# Design review of a minibinder against an F5/8 type C domain

The target is an F5/8 type C domain-containing protein from a marine sediment metagenome.

Target sequence: MPDIVYGKSVQSYTAWATETAYELNGYRVPTTDNGLCYKCTTAGTSGETEPNWIAKVGGTVVDGSAVWTCEEKAAAPNPLSVRLSVEGQGGAPSKDVWLKSDGNVTFLVEVSYTGGDGTWRKLASVNVNNTEKFQQYSTPYPHMKVSTETSASNEIEVVAGE

Starting minibinder sequence: DDKKFKREFKRAKRRFRRLARRLLKKKKVSKKDLRKLMKAFSELRDIHNKYKGNKKHEELFQKVAFEFMRTMRKLAAKQ

In silico complex, binder last:
């Protein structure tokens, strides 16, 4: 039963590789950085030679049996979710939440009586833009989840209060 | 109110920081150690909430809150 949860998600990009099987919706960047990324929009195996990467958002590239669609690097997801559950709640203890990002990120703070799917209620949305923030919540719910799906590197810490 | 807050908060902050420094020197920390620090921080929270604060009180509290969260992250890695 943890009193603290912490998570960190670092935005990173994986370079294209030859003769590699790629799954739908995976993201890759050219081996020589062109400032863009490519989403696999047809699953397949890359060719022997690196394709000529179209440098236009929305443009497509055929690469062996795979097809890529050009996107801005910000489009690649970088999800993070942490959850704190406090057993045996006798009262409504505070929760202390610390959030940090190196870009424009909106964090979703949710609470639940049971922690089960479909039971989560939104408590707050907190925007953090290349900085850190501290938020304190007083809630009777035993379960708290703090999450984001944005591309920027981000960190979440949740501590059970006394 | 302002003088009482500052006196009480400074005293509690000193206790909190002394405990934090002591725990950070340990090679390993227990769950009980983490709860001691959480309790020391709760005293600061209680003082902050006891007085209908102003912007200055909020800034003082936010500064120590960042210290607390950072310290907790470091100590959790020592469990």
């Amino acid at each position: 039963m943890p009193d603290i949860v912490y998570g960190k998600s670092v935005q990173s990009y994986t370079a294209w590789a030859t003769e590699t099987a790629y799954e739908l919706n995976g993201y890759r960047v050219p081996t020589t950085d062109n400032g863009l990324c490519y989403k696999c929009t047809t699953a397949g195996t890359s060719g022997e030679t690196e394709p000529n990467w179209i440098a236009k958002v929305g443009g497509t590239v055929v690469d062996g049996s795979a097809v890529w669609t050009c996107e801005e690097k910000a489009a690649a997801p970088n999800p993070l979710s942490v959850r704190l559950s406090v057993e045996g709640q006798g009262g409504a203890p505070s929760k202390d939440v610390w959030l940090k990002s190196d870009g424009n990120v909106t964090f979703l703070v949710e609470v639940s009586y049971t922690g089960g799917d479909g039971t989560w209620r939104k408590l707050a949305s907190v925007n953090v833009n290349n900085t850190e923030k501290f938020q304190q919540y007083s809630t009777p719910y035993p379960h708290m989840k703090v999450s984001t799906e944005t591309s920027a590197s981000n960190e979440i810490e949740v501590v059970a209060g006394e | 109110d302002d003088k009482k807050f500052k006196r009480e908060f400074k005293r509690a902050k000193r206790r909190f920081r002394r405990l934090a420094r002591r725990l950070l020197k340990k090679k390993k920390v227990s769950k009980k150690d983490l709860r001691k620090l959480m309790k020391a921080f709760s005293e600061l929270r209680d003082i902050h909430n006891k007085y209908k604060g102003n912007k200055k009180h909020e800034e003082l509290f936010q500064k120590v809150a960042f210290e607390f969260m950072r310290t907790m992250r470091k100590l959790a890695a020592k469990q």

All structures and binding effects described here are computed, and only experiments could confirm them.

## Met72→Trp

Replacing Met72 in binder helix 3 with tryptophan has a strongly negative predicted effect. The methionine rests against target Val159, whereas the variant cannot be placed reliably on the target. A rigid indole may be too large for a space that suits a slender, flexible chain. The starting design remains the parent sequence.

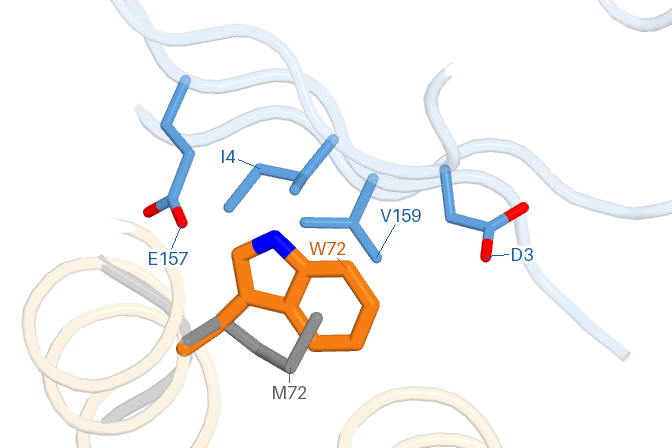
Met72→Trp overlaid on the parent pose, with the old side chain gray, the new one orange, and target Asp3, Ile4, Glu157 and Val159 blue. Throughout, dashed lines are the polar contacts of just the one model drawn; a bond that most other predictions lack is treated as absent in the text.

## Met72→Tyr

With tyrosine at the same position, the predicted effect is again strongly negative. No dependable binding arrangement emerges to preserve the contact with target Val159. Together with tryptophan, this suggests that the site has little room for a large aromatic ring, and Met72 stays.

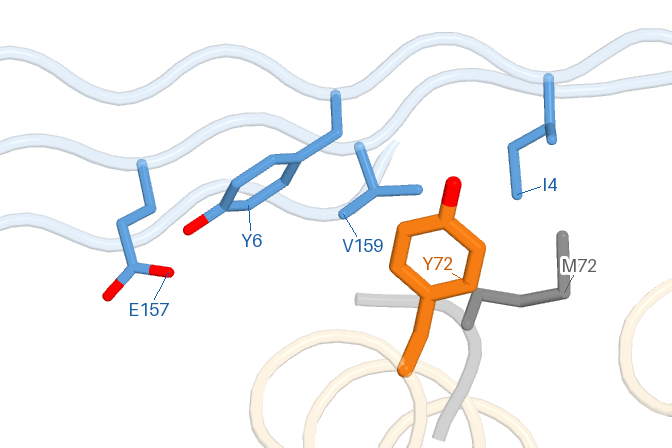
Met72→Tyr with target Ile4, Tyr6, Glu157 and Val159.

## Gln62→Tyr

Gln62→Tyr, earlier in helix 3, has a large negative predicted effect and is dropped. The glutamine lies against target Phe134. Although tyrosine could in principle stack with that ring, the modelled complex becomes uncertain. Binder Phe41, Phe61 and Phe66 already gather around target Phe134, so another ring may crowd them.

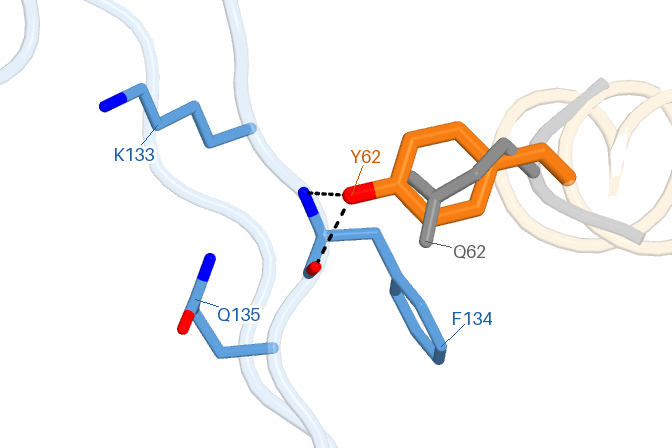
Gln62→Tyr with target Lys133, Phe134 and Gln135.

## Arg73→Tyr

The predicted effect of Arg73→Tyr in helix 3 is strongly negative. In the parent sequence, arginine contacts target Tyr6 and Trp98 and forms both a salt bridge and a backbone hydrogen bond with target Glu157. The variant has no well-defined placement, plausibly because a neutral ring cannot replace that charge pairing. Arg73 is retained.

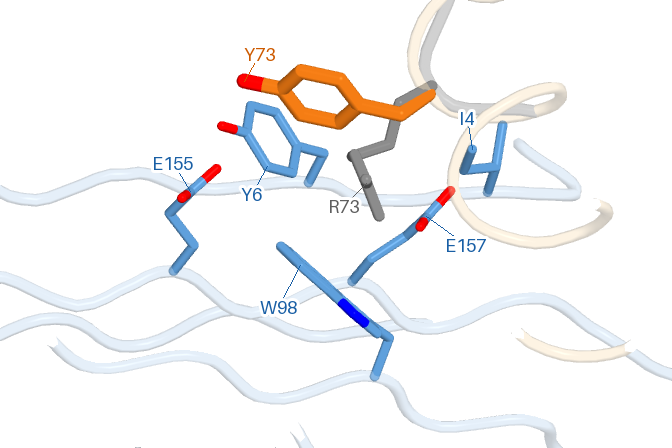
Arg73→Tyr overlaid on the parent pose, with target Tyr6, Trp98, Glu155 and Glu157.

## Met69→Phe

For Met69→Phe in helix 3, the predicted effect is strongly negative. Methionine sits at the center of the interface, against target Asp96, Val97, Trp98, Phe134, Glu157 and Val159. Phenylalanine reaches the same residues, but binder Arg45 loses its hydrogen bond to target Ser94, and binder Arg73 its backbone hydrogen bond to target Glu157. The stiffer ring may disturb how the helices settle onto the target's strands, and it is not kept.

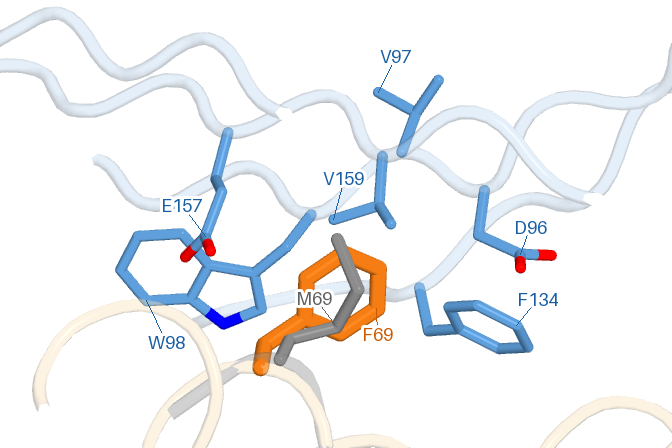
Met69→Phe with target Asp96, Val97, Trp98, Phe134, Glu157 and Val159.

## Phe41→Ala

Changing Phe41 in helix 2 to alanine gives a large negative predicted effect. The original ring meets target Phe134, and without it the binder's position becomes uncertain. A methyl group probably cannot span that gap, and the ring may also help brace the binder's own helices. Phe41 stays.

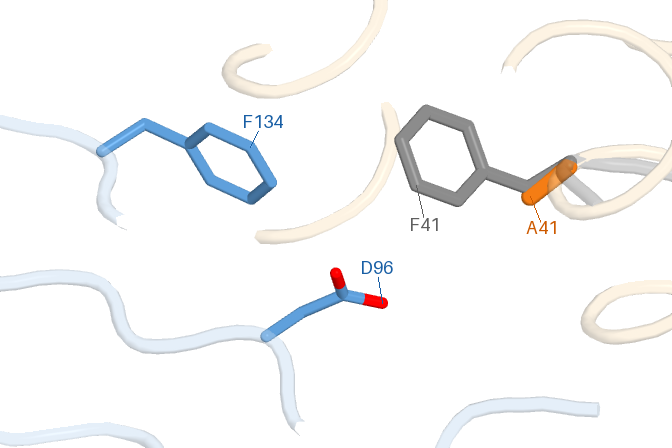
Phe41→Ala overlaid on the parent pose, with target Asp96 and Phe134.

## Met69→Lys

Lysine at position 69 is strongly negative in its predicted effect. The methionine's central contacts give way to a complex that cannot be modelled reliably. Target Asp96 and Glu157 might seem to invite a positive charge, but the site also includes target Trp98, Phe134 and Val159. Burying a charge among these probably costs more than it returns, and the parent sequence stands.

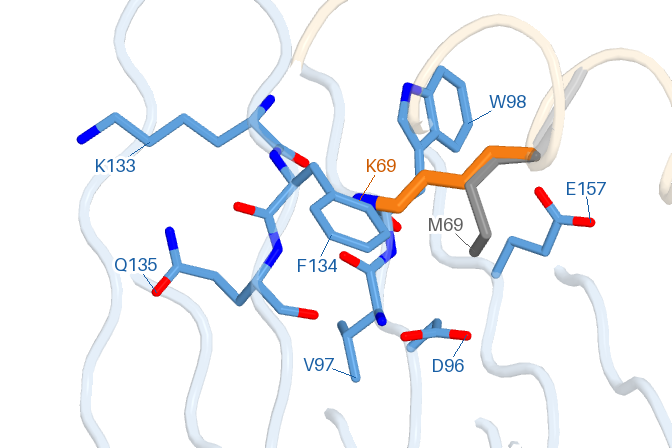
Met69→Lys overlaid on the parent pose, with target Asp96, Val97, Trp98, Phe134 and Glu157.

## Arg73→Ala

Arg73→Ala produces a strongly negative predicted effect and is set aside. Alanine has neither the reach to meet target Tyr6 and Trp98 nor the charge to pair with target Glu157, and the variant finds no settled position. Since both a small and an aromatic replacement fare badly, the site appears to favor length and positive charge together.

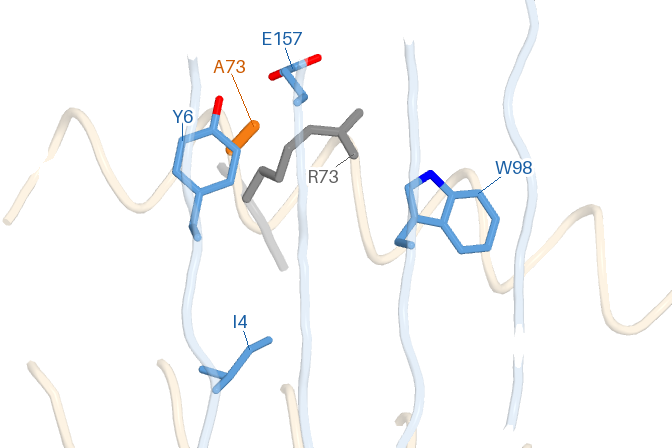
Arg73→Ala with target Ile4, Tyr6, Trp98 and Glu157.

## Lys39→Arg + Ala65→Gly

Combining Lys39→Arg in helix 2 with Ala65→Gly in helix 3 has an essentially neutral predicted effect. Lys39 has no consistent target partner, and arginine only grazes target Glu162. Glycine weakens the contact that Ala65 makes with target Phe134, while binder Phe61 gains one with target Gln136. Small gains and losses may cancel, or neither mutation may matter much. Neither is carried forward.

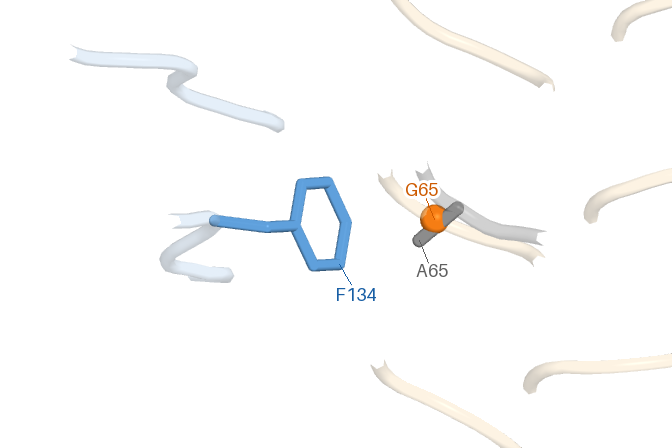
Ala65→Gly with target Phe134.

## Met69→Leu

Met69→Leu has a strongly negative predicted effect, so methionine stays. Leucine is nonpolar and similar in size, yet the variant has no reliable placement against target Trp98, Phe134 and Val159. Its shorter, branched chain may not fit between them as methionine does. With the phenylalanine and lysine results, this suggests a site that needs a flexible, unbranched and uncharged side chain.

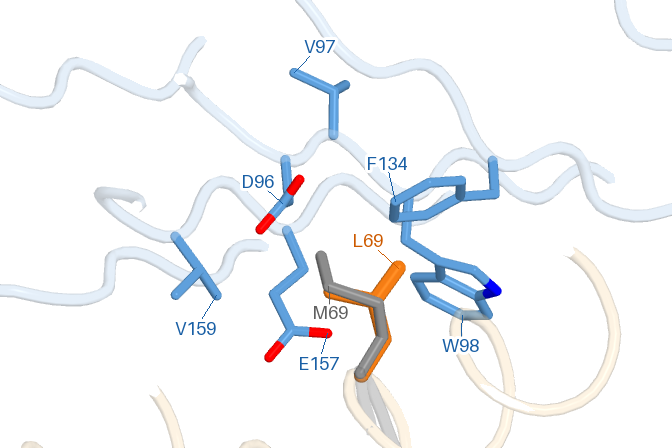
Met69→Leu overlaid on the parent pose, with target Asp96, Val97, Trp98, Phe134, Glu157 and Val159.

## Phe68→Tyr

The predicted effect of Phe68→Tyr in helix 3 is positive. Either ring makes only glancing contact with target Asp96 and Val159. Elsewhere, binder Leu34 gains contact with target Pro2, while binder Arg45 loses its hydrogen bond to target Ser94 and binder Gln62 its contact with target Phe134. A hydroxyl may suit a position near the acidic target Asp96, but the contacts do not clearly explain the gain. This variant becomes the parent sequence.

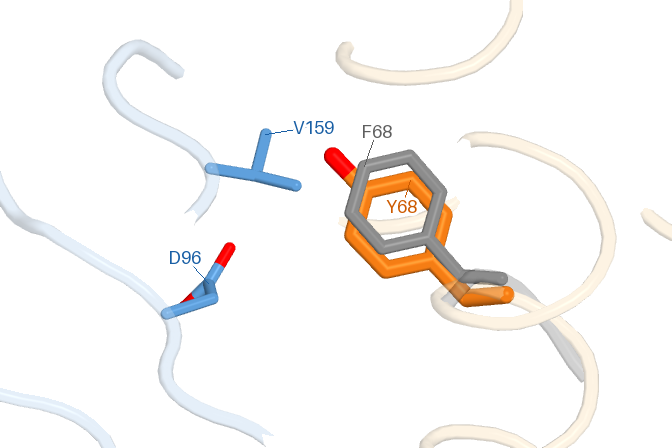
Phe68→Tyr with target Asp96 and Val159.

## Ala65→Glu

On the new parent sequence, Ala65→Glu has a large negative predicted effect. Glutamate still lies against target Phe134, as alanine does, but binder Phe61 loses contact with that ring, and binder Leu34 and Met38 both come away from target Pro2. A longer, charged side chain in this close-packed spot may lever the helices away from the target. Ala65 is kept.

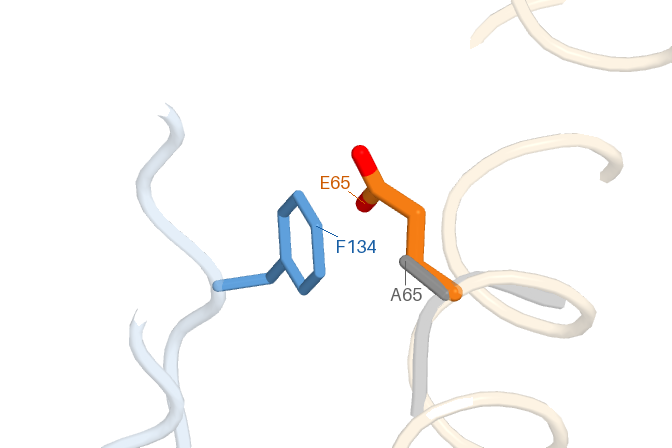
Ala65→Glu with target Phe134.

## Phe66→Asn

Replacing Phe66 in helix 3 with asparagine leaves predicted binding about unchanged. The ring touches target Trp98, Glu132, Lys133 and Phe134, whereas asparagine keeps only the Glu132 contact. However, binder Arg70 gains a salt bridge with target Glu132, and binder Gln62 returns to target Phe134. These interactions may compensate for the lost aromatic surface. With no net gain, the parent sequence keeps Phe66.

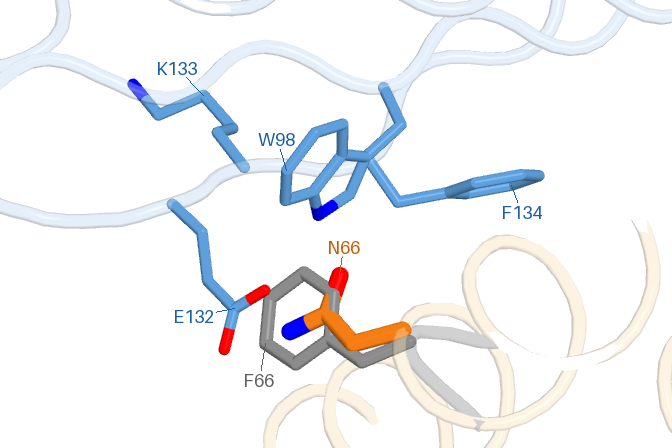
Phe66→Asn with target Trp98, Glu132, Lys133 and Phe134.

## Phe66→Trp

Tryptophan at position 66 gives a strongly negative predicted effect and is discarded. Where phenylalanine fits between target Trp98 and the strand from Glu132 to Phe134, the larger ring leaves the complex poorly defined. Given that asparagine is tolerated, excess bulk is a likelier cause than the loss of phenylalanine's own contacts.

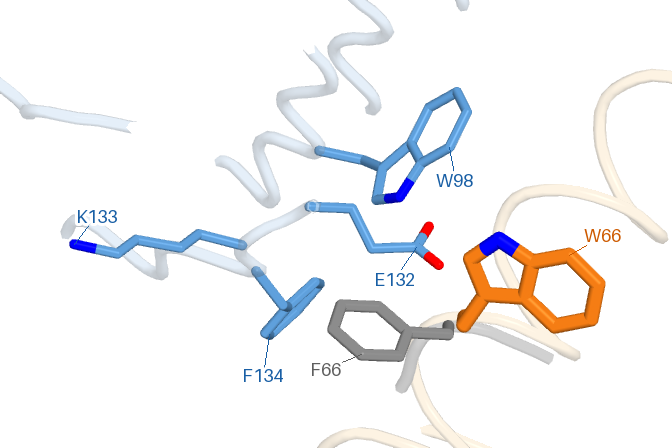
Phe66→Trp with target Trp98, Glu132, Lys133 and Phe134.

## Lys74→Glu + Ala76→Phe

Together, Lys74→Glu + Ala76→Phe near the end of helix 3 have a positive predicted effect. Position 74 has no lasting target contact with either side chain. Ala76 touches only target Ile4, while phenylalanine extends across target Pro2, Asp3 and Ile4. Binder Gln62 also regains contact with target Phe134, although binder Met72 loses its contact with target Ile4 and binder Arg73 its backbone hydrogen bond to target Glu157.

Broader coverage of the target's N-terminal segment is a plausible source of the gain. The charge reversal at 74 could also influence the helix, and no variant separates the two mutations. Both enter the parent sequence, alongside Tyr68.

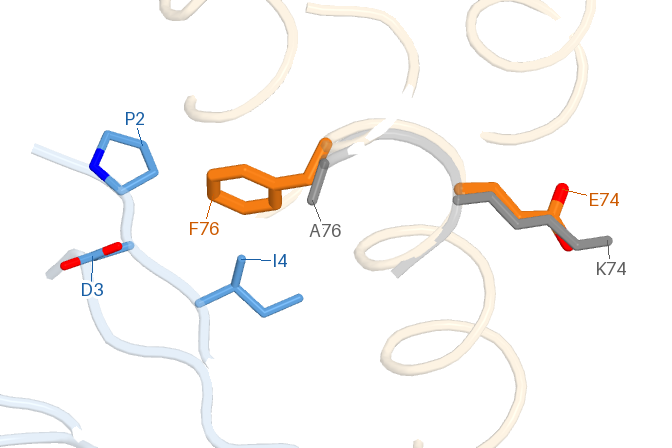
Lys74→Glu + Ala76→Phe with target Pro2, Asp3 and Ile4.

## Lys52→Pro

Lys52→Pro, in a binder loop, has a strongly negative predicted effect. Neither residue consistently touches the target, but distant contacts rearrange. Binder Lys31 trades target Met1 for a salt bridge with target Asp3, and binder Leu34 and Arg35 leave target Pro2. Binder Met38 and Phe76 gain contacts with target Ile4 and Val5, respectively. Proline restricts the backbone and may alter how the loop positions the two binding helices. Lys52 stays.

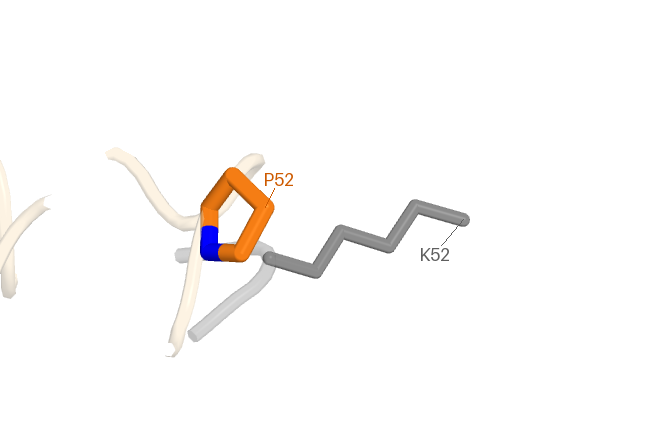
Lys52→Pro with the parent binder overlaid on the variant's pose and no target residue near enough to be drawn.

## Tyr68→Val + Met72→Ser

The predicted effect of Tyr68→Val + Met72→Ser in helix 3 is strongly negative. Valine meets target Trp98 in place of tyrosine's light contacts with target Asp96 and Val159, while serine keeps methionine's partner, target Val159. The whole binder shifts: its Phe41 gains contact with target Trp98, and its Ala65 forms a backbone hydrogen bond to the same residue. Binder Lys31 and Leu34 lose target Met1 and Pro2, and binder Gln62 loses a hydrogen bond to the backbone of target Phe134.

Shrinking two side chains a helical turn apart may remove bulk that holds the binder in register. Neither mutation can be blamed alone, and both are dropped.

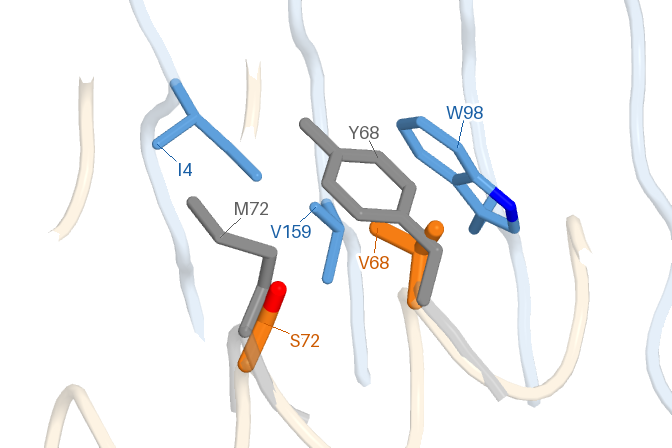
Tyr68→Val + Met72→Ser with the parent binder overlaid on the variant's pose, beside target Ile4, Trp98 and Val159.

## Ala65→Gly

By itself, Ala65→Gly has a roughly neutral predicted effect. Removing the methyl group leaves only slight contact with target Phe134, and binder Arg35 gains a contact with target Glu162. This agrees with the earlier glycine variant and, set against glutamate, suggests that position 65 mainly needs to be small. The parent sequence retains alanine.

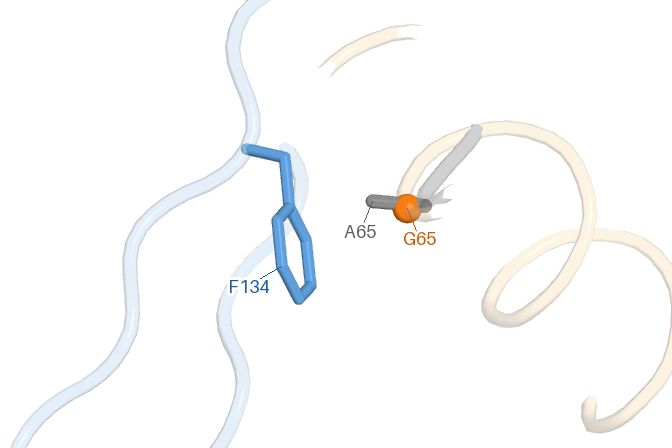
Ala65→Gly with target Phe134.

## Phe68→Tyr + Lys74→Glu + Ala76→Phe

The best design overall carries Phe68→Tyr + Lys74→Glu + Ala76→Phe. Relative to the starting design, the combined predicted effect is strongly positive, and the interface is modelled with confidence.

Final minibinder sequence: DDKKFKREFKRAKRRFRRLARRLLKKKKVSKKDLRKLMKAFSELRDIHNKYKGNKKHEELFQKVAFEYMRTMRELFAKQ

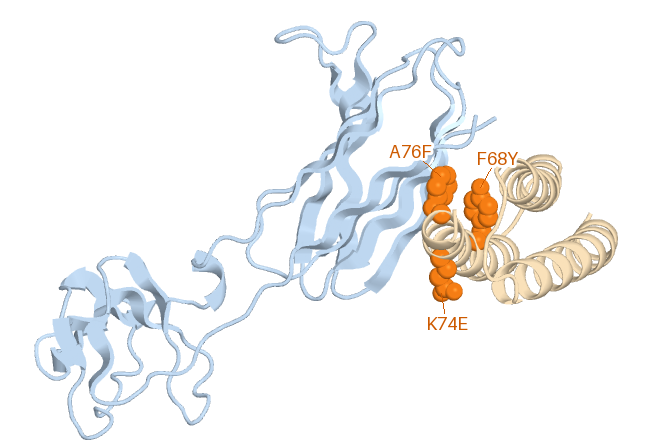
The final complex, with the target pale blue, the binder pale orange, and binder Tyr68, Glu74 and Phe76 as orange spheres.

## What this target wants from a binder

The predictions favor two helices laid across the target's strands, with a closely fitted nonpolar center. Binder Met69 occupies that center, among target Trp98, Phe134 and Val159, and aromatic, branched and charged replacements all fare badly. Beside it, binder Met72 is favored over large rings against target Val159. Around target Phe134, the models favor keeping binder Phe41, glutamine rather than tyrosine at 62, and alanine or glycine at 65. Position 66 accepts phenylalanine or asparagine, but not tryptophan.

The target's acidic residues are met by long, positive side chains. Binder Arg73 pairs with target Glu157 and tolerates neither replacement tried. Binder Arg45 pairs with target Asp96 and Glu162, though no variant tests its importance.

The predicted gains come outside the center, from tyrosine at 68 and from phenylalanine at 76 together with glutamate at 74. In the final model, binder Lys31, Leu34, Arg35, Met38 and Phe76 cover the target's N-terminus, and several unfavorable variants lose contact with target Pro2. The predictions argue against adding bulk or charge to the center, shrinking positions 68 and 72 together, or placing proline in the binder's loop at 52.